Designing a minibinder against CopC from Malikia

A phenylalanine on one strand of the copper resistance protein CopC is the centrepiece of this site, ringed by side chains from a 68-residue minibinder. Every structure and outcome here is computed, and none has been confirmed by experiment.

Target: MKIKQSIVAGLLGWIALAGTVSAHEYFAPNFVLFHPWAVASQDGQTDVPVYFTTREVEEGDRLLRAYSPIAESVAFVSADTQPLEGLELKAGDGEQFFATEPHLLLKGRKQDIHWGRNYPLVLVFEKAGMMNVSISVGTP

Starting binder: EEEFAEWFKRPVFSQAEFQEFFRRLGDEFARLSPEEQRRVFLRYVGDEEAFEKFIRMFRRFLRALAAQ

Structure prediction before any mutation:
């Protein structure tokens, strides 16, 4: 109880100090989505992979659709870039959806994707619903 | 009052959105007992399922901040 009160009081002060830091976490009832990221686009690259991590997945979920205004569409792909109908979030401590796992692919990018910039992405989960996130372009 | 309803109705929160929630009014809410939190929430959004979803997200946010 005292720890919770101290954390809340310190949290208010911490929030004020950290107010200039970009948020990397997105909280759903069933899980945390952490750090959507991509590498800057190369010349001639029309499709750009987007990666992320989940944490604290209580009841599993399924990512059904995704959209970004910087691409014609957003697809789900295997590590071998084979199309998938969605991405499964398994119950557990969490998963990485990086290049060697199923992940997102921005198909038909409409603009260059620059290092250090953030770009909008909308994710639609079966249980969590719509989640608006930012893709951080840089390193993982 | 309407401010509470707007925040309570959000299906998902980013860290920045929860930080703004705390900056405005979340500190008082966090100090309430679980039963009081439920009662306050249901006054603005009369949906038990929505409360369960909101409180799960809020607790995750608090754990994330405690881990920093």
């Amino acid at each position: 109880m005292k720890i919770k009160q101290s954390i809340v009081a310190g949290l208010l002060g911490w929030i004020a100090l950290a107010g200039t830091v970009s948020a990397h976490e997105y909280f759903a009832p069933n899980f945390v989505l952490f750090h959507p990221w991509a590498v800057a686009s190369q010349d001639g690259q029309t499709d750009v992979p987007v990666y992320f991590t989940t944490r604290e997945v209580e009841e599993g979920d399924r990512l059904l659709r995704a959209y970004s205004p910087i691409a014609e569409s957003v697809a789900f792909v295997s590590a071998d870039t084979q199309p998938l109908e969605g991405l499964e979030l398994k119950a557990g401590d969490g998963e990485q959806f990086f290049a060697t796992e199923p992940h997102l692919l921005l198909k038909g990018r409409k603009q260059d994707i620059h290092w250090g910039r953030n770009y909008p992405l909308v994710l639609v989960f079966e249980k969590a619903g719509m989640m608006n996130v930012s893709i951080s372009v840089g390193t993982p | 009052e309407e401010e509470f309803a707007e925040w309570f109705k959000r299906p998902v929160f980013s860290q920045a959105e929860f930080q703004e929630f705390f900056r405005r009014l979340g500190d008082e809410f966090a100090r309430l007992s679980p039963e009081e939190q439920r009662r306050v929430f249901l006054r603005y959004v009369g949906d038990e399922e929505a409360f369960e979803k909101f409180i799960r997200m809020f607790r995750r946010f608090l754990r994330a901040l405690a881990a920093q």

That phenylalanine is the target's F27. Substituted residues always belong to the binder, and their contacts to the target. Each round modifies the reference, the best design so far, which stays unless explicitly replaced.

1. Q: Loop residue S14 touches target Y26, F22 in helix 2 touches I15, and A66 has no steady partner. What is predicted for binding with S14D, F22M and A66V?

A: Decline, and a large one. No reliable pose emerges, so no substitution can be singled out.

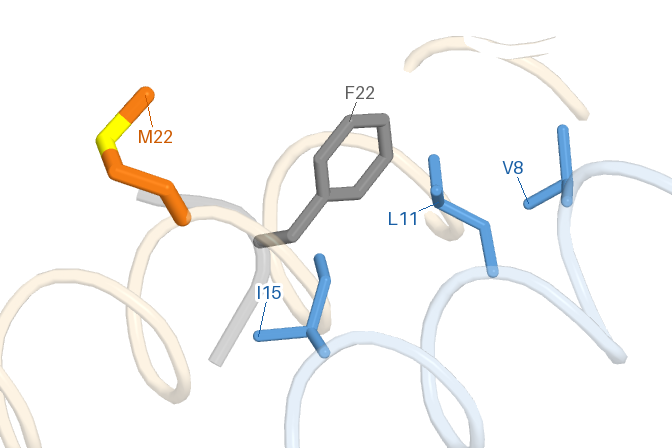
F22M on the earlier pose near target V8, L11 and I15, with old side chains gray, new ones orange and target residues blue. These views use one predicted model apiece and draw its polar contacts as dashes; the discussion ignores those that don't recur across predictions.

2. Q: In helix 5, R60 lies against target F27, hydrogen-bonds to the backbone and forms salt bridges with E56 and E58, while L65 touches L11. Is R60F with L65I a predicted upgrade?

A: No, a severe downgrade, with no trustworthy pose. Phenylalanine cannot supply arginine's polar bonds, a plausible cause.

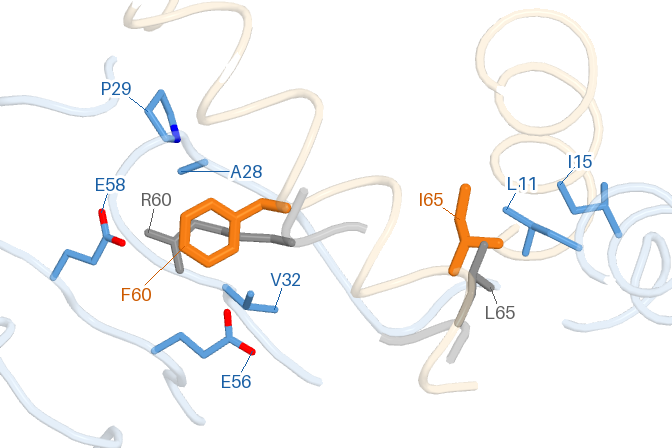
R60F and L65I on the earlier pose, with target L11, E56 and E58.

3. Q: S14 touches target Y26, F18 in helix 2 meets F27, and A66 is free. Could S14G, F18I and A66R weaken the modelled interaction?

A: Yes, greatly, leaving the pose uncertain. Glycine may loosen the loop, or isoleucine may cover F27 poorly.

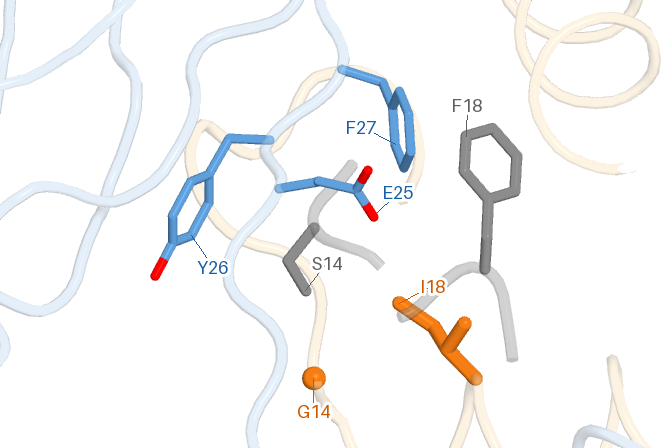
F18I and S14G on the earlier pose, with target E25, Y26 and F27.

4. Q: D27 in helix 3 grazes target V8 and L12. Is predicted binding lost with D27E?

A: Yes, it declines, and the model finds no dependable pose. Such faint contacts do not explain why.

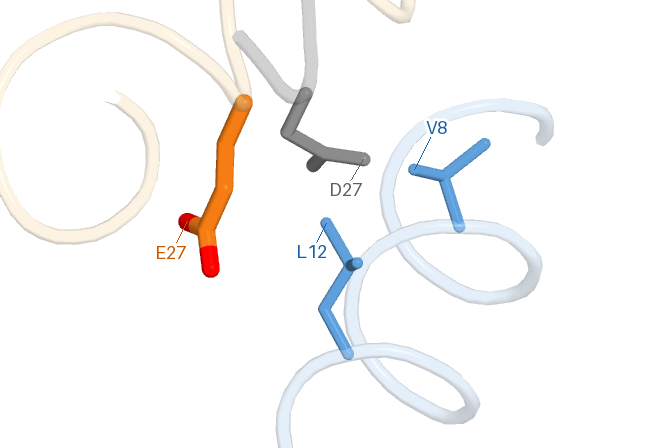
D27E with target V8 and L12.

5. Q: Loop residue V12 touches target M131, and R56 in helix 5 touches P29. What verdict describes the predicted effect of V12T and R56K?

A: Improvement, and a large one, making this the reference. T12 keeps M131, adds A28 and hydrogen-bonds to the M130 backbone. K56 keeps P29, hydrogen-bonds to N30 and pairs with E58. Either set of polar bonds could account for the gain.

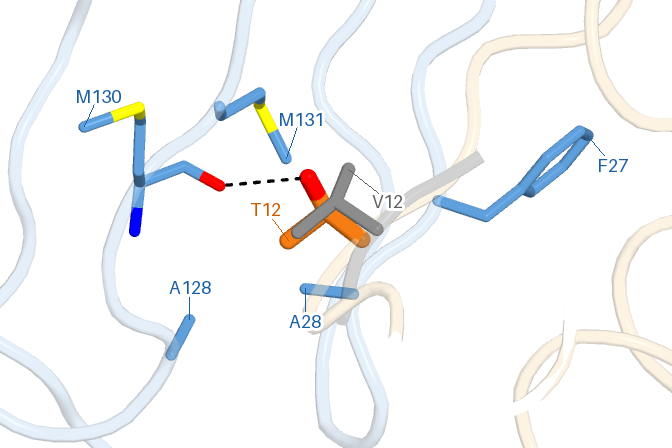
V12T with target A28, M130 and M131.

6. Q: L65 in helix 5 now rests against target W14. Is L65R a predicted upgrade?

A: Yes, and it becomes the reference. R65 has no steady contact, but the pose shifts, bringing binder F4 onto target L11 and binder W7 onto W14. The benefit is probably indirect.

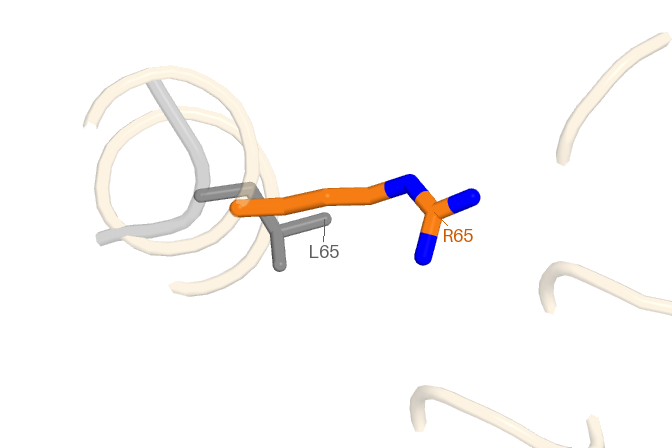
L65R with the old binder on the new pose and no target residue near enough to draw.

7. Q: E1 and E3 have no steady partners, A16 in helix 2 touches target V21, and M57 in helix 5 covers F27, A28 and P29. Could E1S, E3P, A16E and M57A weaken the interaction?

A: Unlikely; they are predicted to strengthen it, and all join the reference. P3 reaches I15, E16 hydrogen-bonds to the S22 backbone, and A57 retains F27 and A28. A small side chain seems sufficient at 57, though no substitution earns sole credit.

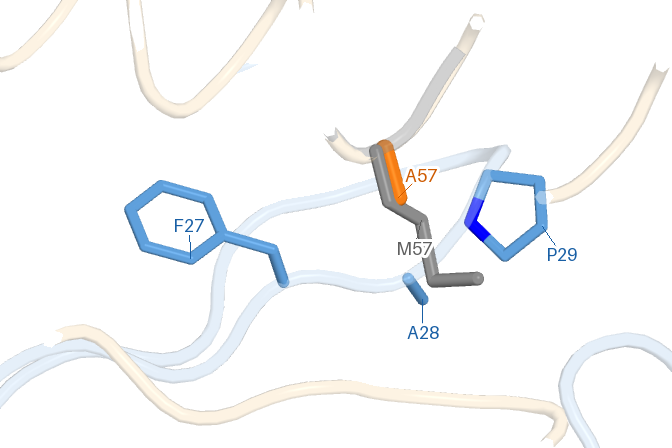
M57A with target F27, A28 and P29.

8. Q: Y44 in helix 4 touches target I3 and V8, K56 pairs with E58, and R60 with both E56 and E58. Is predicted binding lost with Y44M, K56L and R60Y?

A: Yes, it falls steeply, with no credible pose. Removing two positive charges beside these glutamates may be responsible.

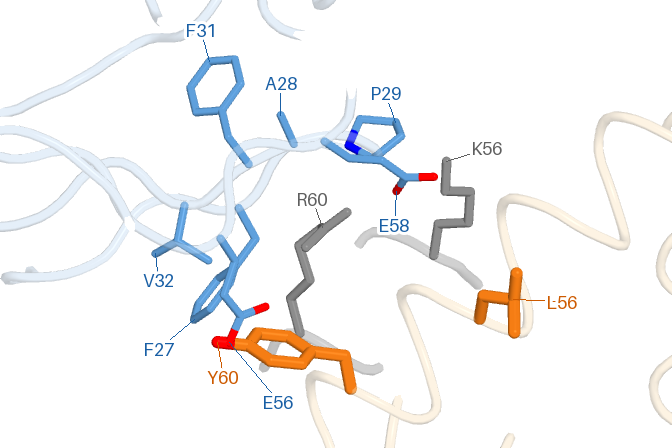
R60Y and K56L on the earlier pose, with target F27, E56 and E58.

9. Q: W7 in helix 1 lies against target W14. What does the model expect of W7F?

A: Decline, a large one. F7 touches W14, I15 and A18, so the contacts do not explain it. Perhaps the larger ring helps seat the helix.

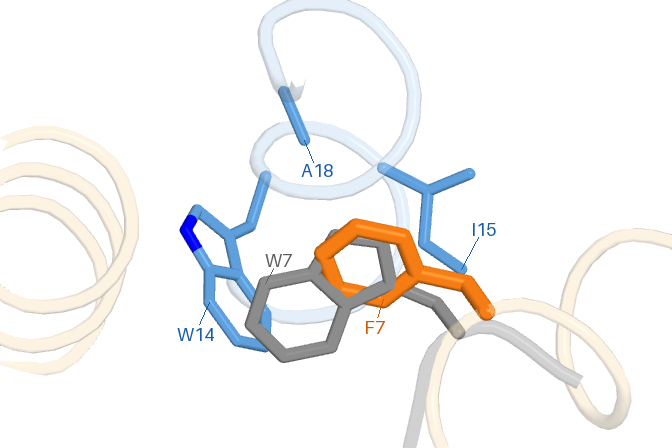
W7F with target W14, I15 and A18.

10. Q: Loop residue L25 touches target I7, G10 and L11, and E28 in helix 3 touches I7 and pairs with K4. Is L25G with E28A a predicted upgrade?

A: Yes, and both enter the reference. Neither new residue holds a steady contact. The old contacts appear dispensable, but the gain is unexplained.

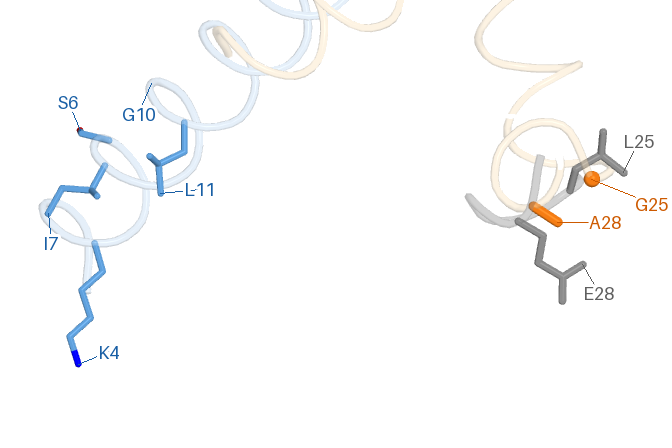
E28A and L25G with target K4, I7, G10 and L11.

11. Q: P11 touches target M130 and T12 bonds to its backbone. F13 pairs backbones with F27, as does Q15 in helix 2 with E25. Could P11S, T12Q, F13H and Q15A weaken the modelled interaction?

A: Yes, considerably. Both backbone pairings survive and S11 bonds to the A128 backbone, but position 11 leaves M130 and Q12 lacks threonine's hydrogen bond. The loop's hold on M130 may therefore matter.

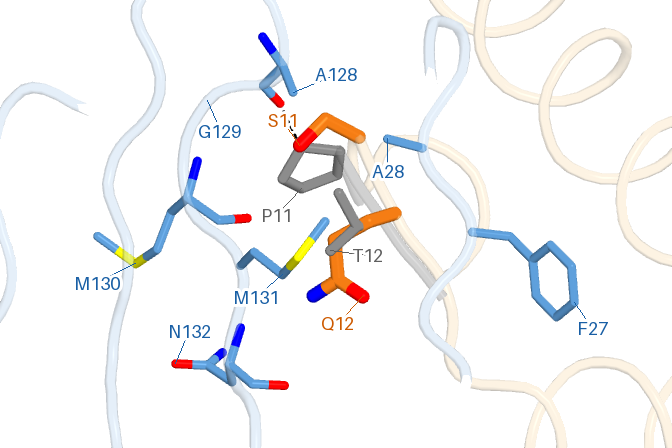
T12Q and P11S near target A128, M130 and M131, with the old binder on the new pose.

12. Q: Q15 hydrogen-bonds to target E25 through both backbone and side chain, while Y44 now lacks a steady partner. Is predicted binding lost with Q15A and Y44E?

A: No, it is preserved, without displacing the reference. A15 keeps the backbone bond and E44 touches K4. Glutamine's side-chain bond seems expendable, so Q15A probably did not drive the previous round's decline.

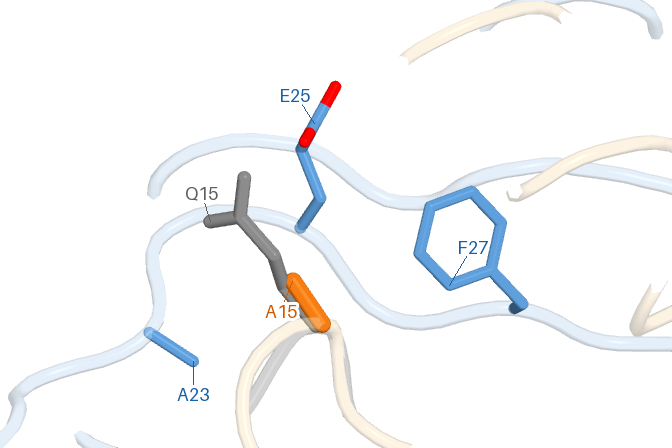
Q15A near target A23, E25 and F27, with the old binder on the new pose.

13. Q: T12 bonds to target M130, Q15 to E25 and K56 to E58, while A57 touches F27 and A28. What verdict fits the prediction for T12K, Q15Y, K56L and A57L?

A: Decline, a steep one, without a convincing pose. Losing the bonds at 12 and 56 could explain it, but the causes cannot be separated.

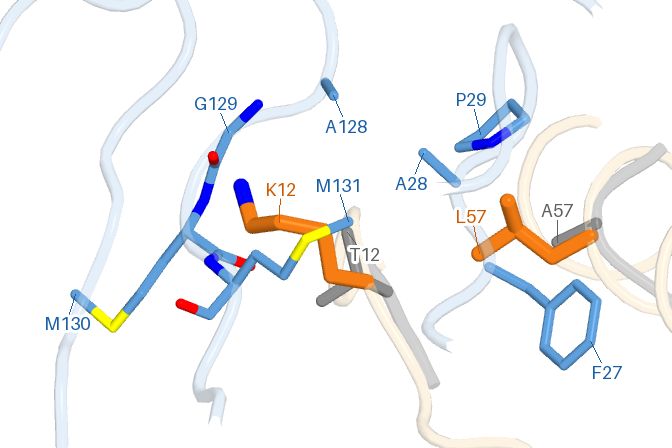
T12K and A57L on the earlier pose, with target F27, A28, M130 and M131.

14. Q: S1 is free, T12 engages target A28, M130 and M131, Q15 bonds to E25, and E16 touches A23. Are S1D, T12G, Q15E and E16A a predicted upgrade?

A: No, a major downgrade. G12 only brushes F27 and A28, A16 meets V21, and E15 puts a negative charge beside E25. Repulsion and the missing threonine are both plausible causes.

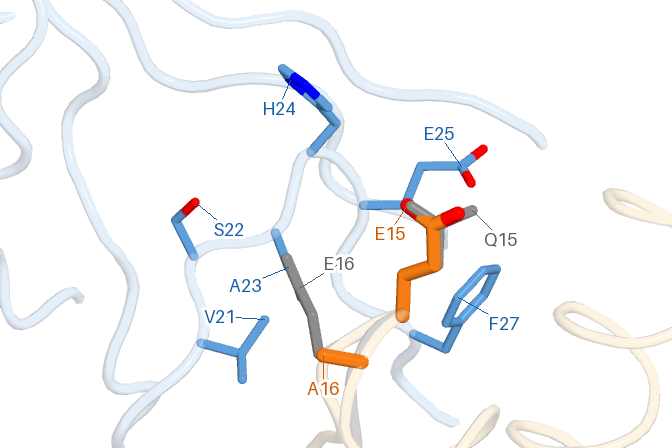
Q15E and E16A near target V21, A23 and E25, with the old binder on the new pose.

15. Q: F8 in helix 1 and F41 in helix 4 have no steady partners, and Q15 bonds to target E25. Could F8L, Q15F and F41Y weaken the interaction?

A: Unlikely; they should strengthen it in the model, and this becomes the reference. F15 keeps the backbone bond and lies against both E25 and F27, while L8 and Y41 stay unengaged. The added aromatic contact may help, though it is not tested alone.

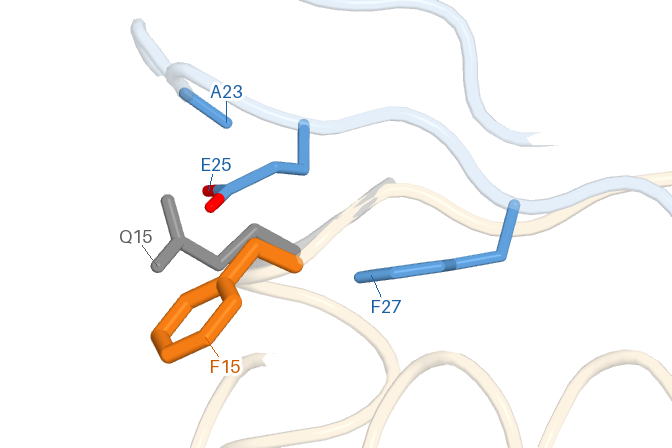
Q15F near target A23, E25 and F27, with the old binder on the new pose.

16. Q: Loop residue L32 has no steady target contact. Is predicted binding lost with L32E?

A: No, it holds about level, and the reference stays. E32 is equally unengaged, which probably explains why the charge is tolerated.

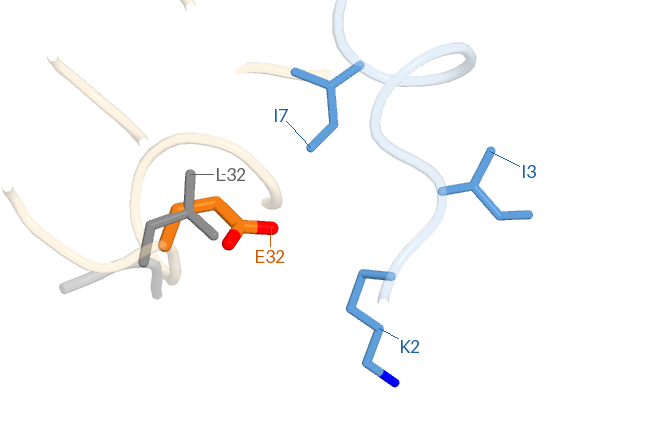
L32E with target K2, I3 and I7.

17. Q: F4 in helix 1 touches target L11, and R60 lies against F27 while pairing with E56 and E58. What change is predicted with F4L and R60H?

A: None to speak of. L4 keeps L11. H60 keeps F27 and hydrogen-bonds to E56 and the P29 backbone, while binder R63 gains a salt bridge with E58, possibly compensating for the lost arginine.

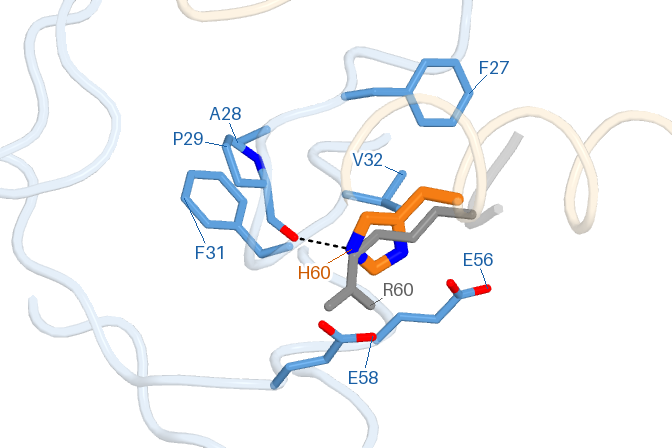
R60H with target F27, P29, E56 and E58.

18. Q: The reference still has R60 bridging target E56 and E58. Is R60H alone a predicted upgrade?

A: No, more of a sidegrade. The pose shifts, but the same bonds from H60 and R63 appear. Histidine may succeed where the phenylalanine and tyrosine variants falter because its compact ring preserves hydrogen bonding here, although those variants carry other changes.

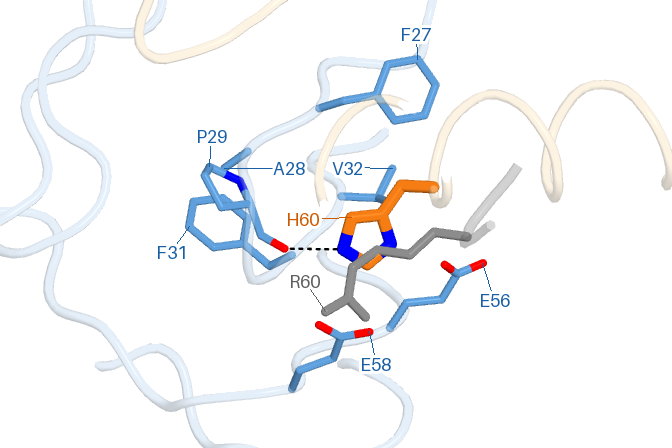
R60H alone with target F27, P29, E56 and E58.

19. Q: T12 bonds to the target's M130 backbone, and R24 in helix 2 bonds to the G13 backbone and touches W14. Could T12Y and R24L weaken the modelled interaction?

A: Yes, sharply. Y12 reaches Y26 and N132, trading the M130 bond for one to the N132 backbone, while L24 merely grazes I7 and L11. Either lost anchor could be the cause.

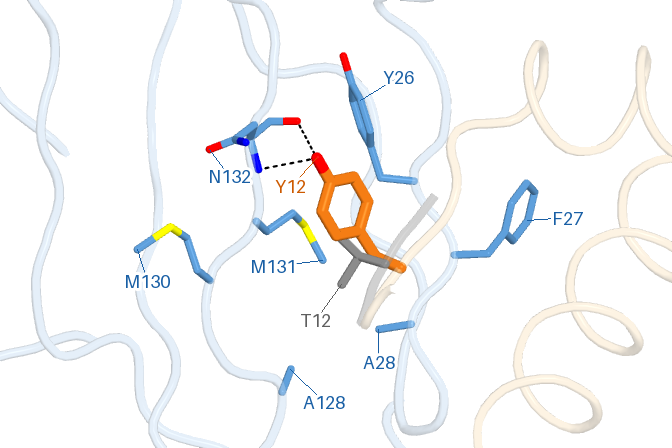
T12Y with target Y26, M130, M131 and N132.

The best design comes from round 15, with a confidently modelled interface and predicted binding far better than at the start.

Final binder: SEPFAEWLKRPTFSFEEFQEFFRRGGDAFARLSPEEQRRVYLRYVGDEEAFEKFIKAFRRFLRARAAQ

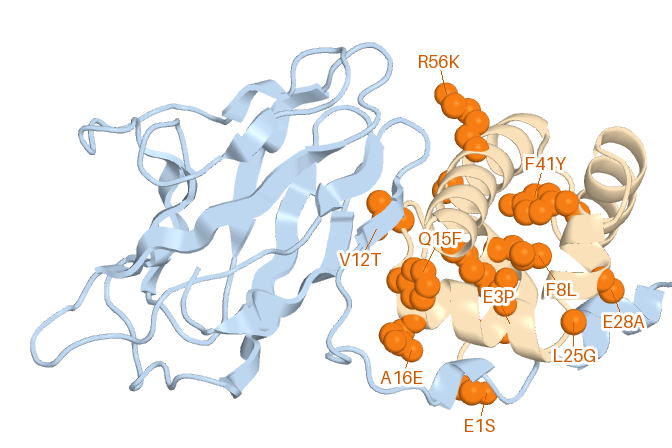
The final complex, with the target pale blue, the binder pale orange and side chains that differ from the start as orange spheres.

The predictions favor surrounding target F27 with aromatic side chains at binder positions 15, 18 and 61 and alanines at 57 and 64, while 13 and 15 pair backbones with the target strand. They favor threonine at 12, bonded to the M130 backbone; every variant replacing it fares far worse, though always alongside other changes. Target E56 and E58 are best met by K56, R63 and a hydrogen-bond donor at 60, either arginine or histidine. Tryptophan at 7 and arginine at 24 hold target W14, and arginine is preferred to leucine at 65.

The predictions argue against W7F and D27E individually. Less certainly, they discourage leucine at 56, phenylalanine or tyrosine at 60, and an acidic residue at 15 beside target E25.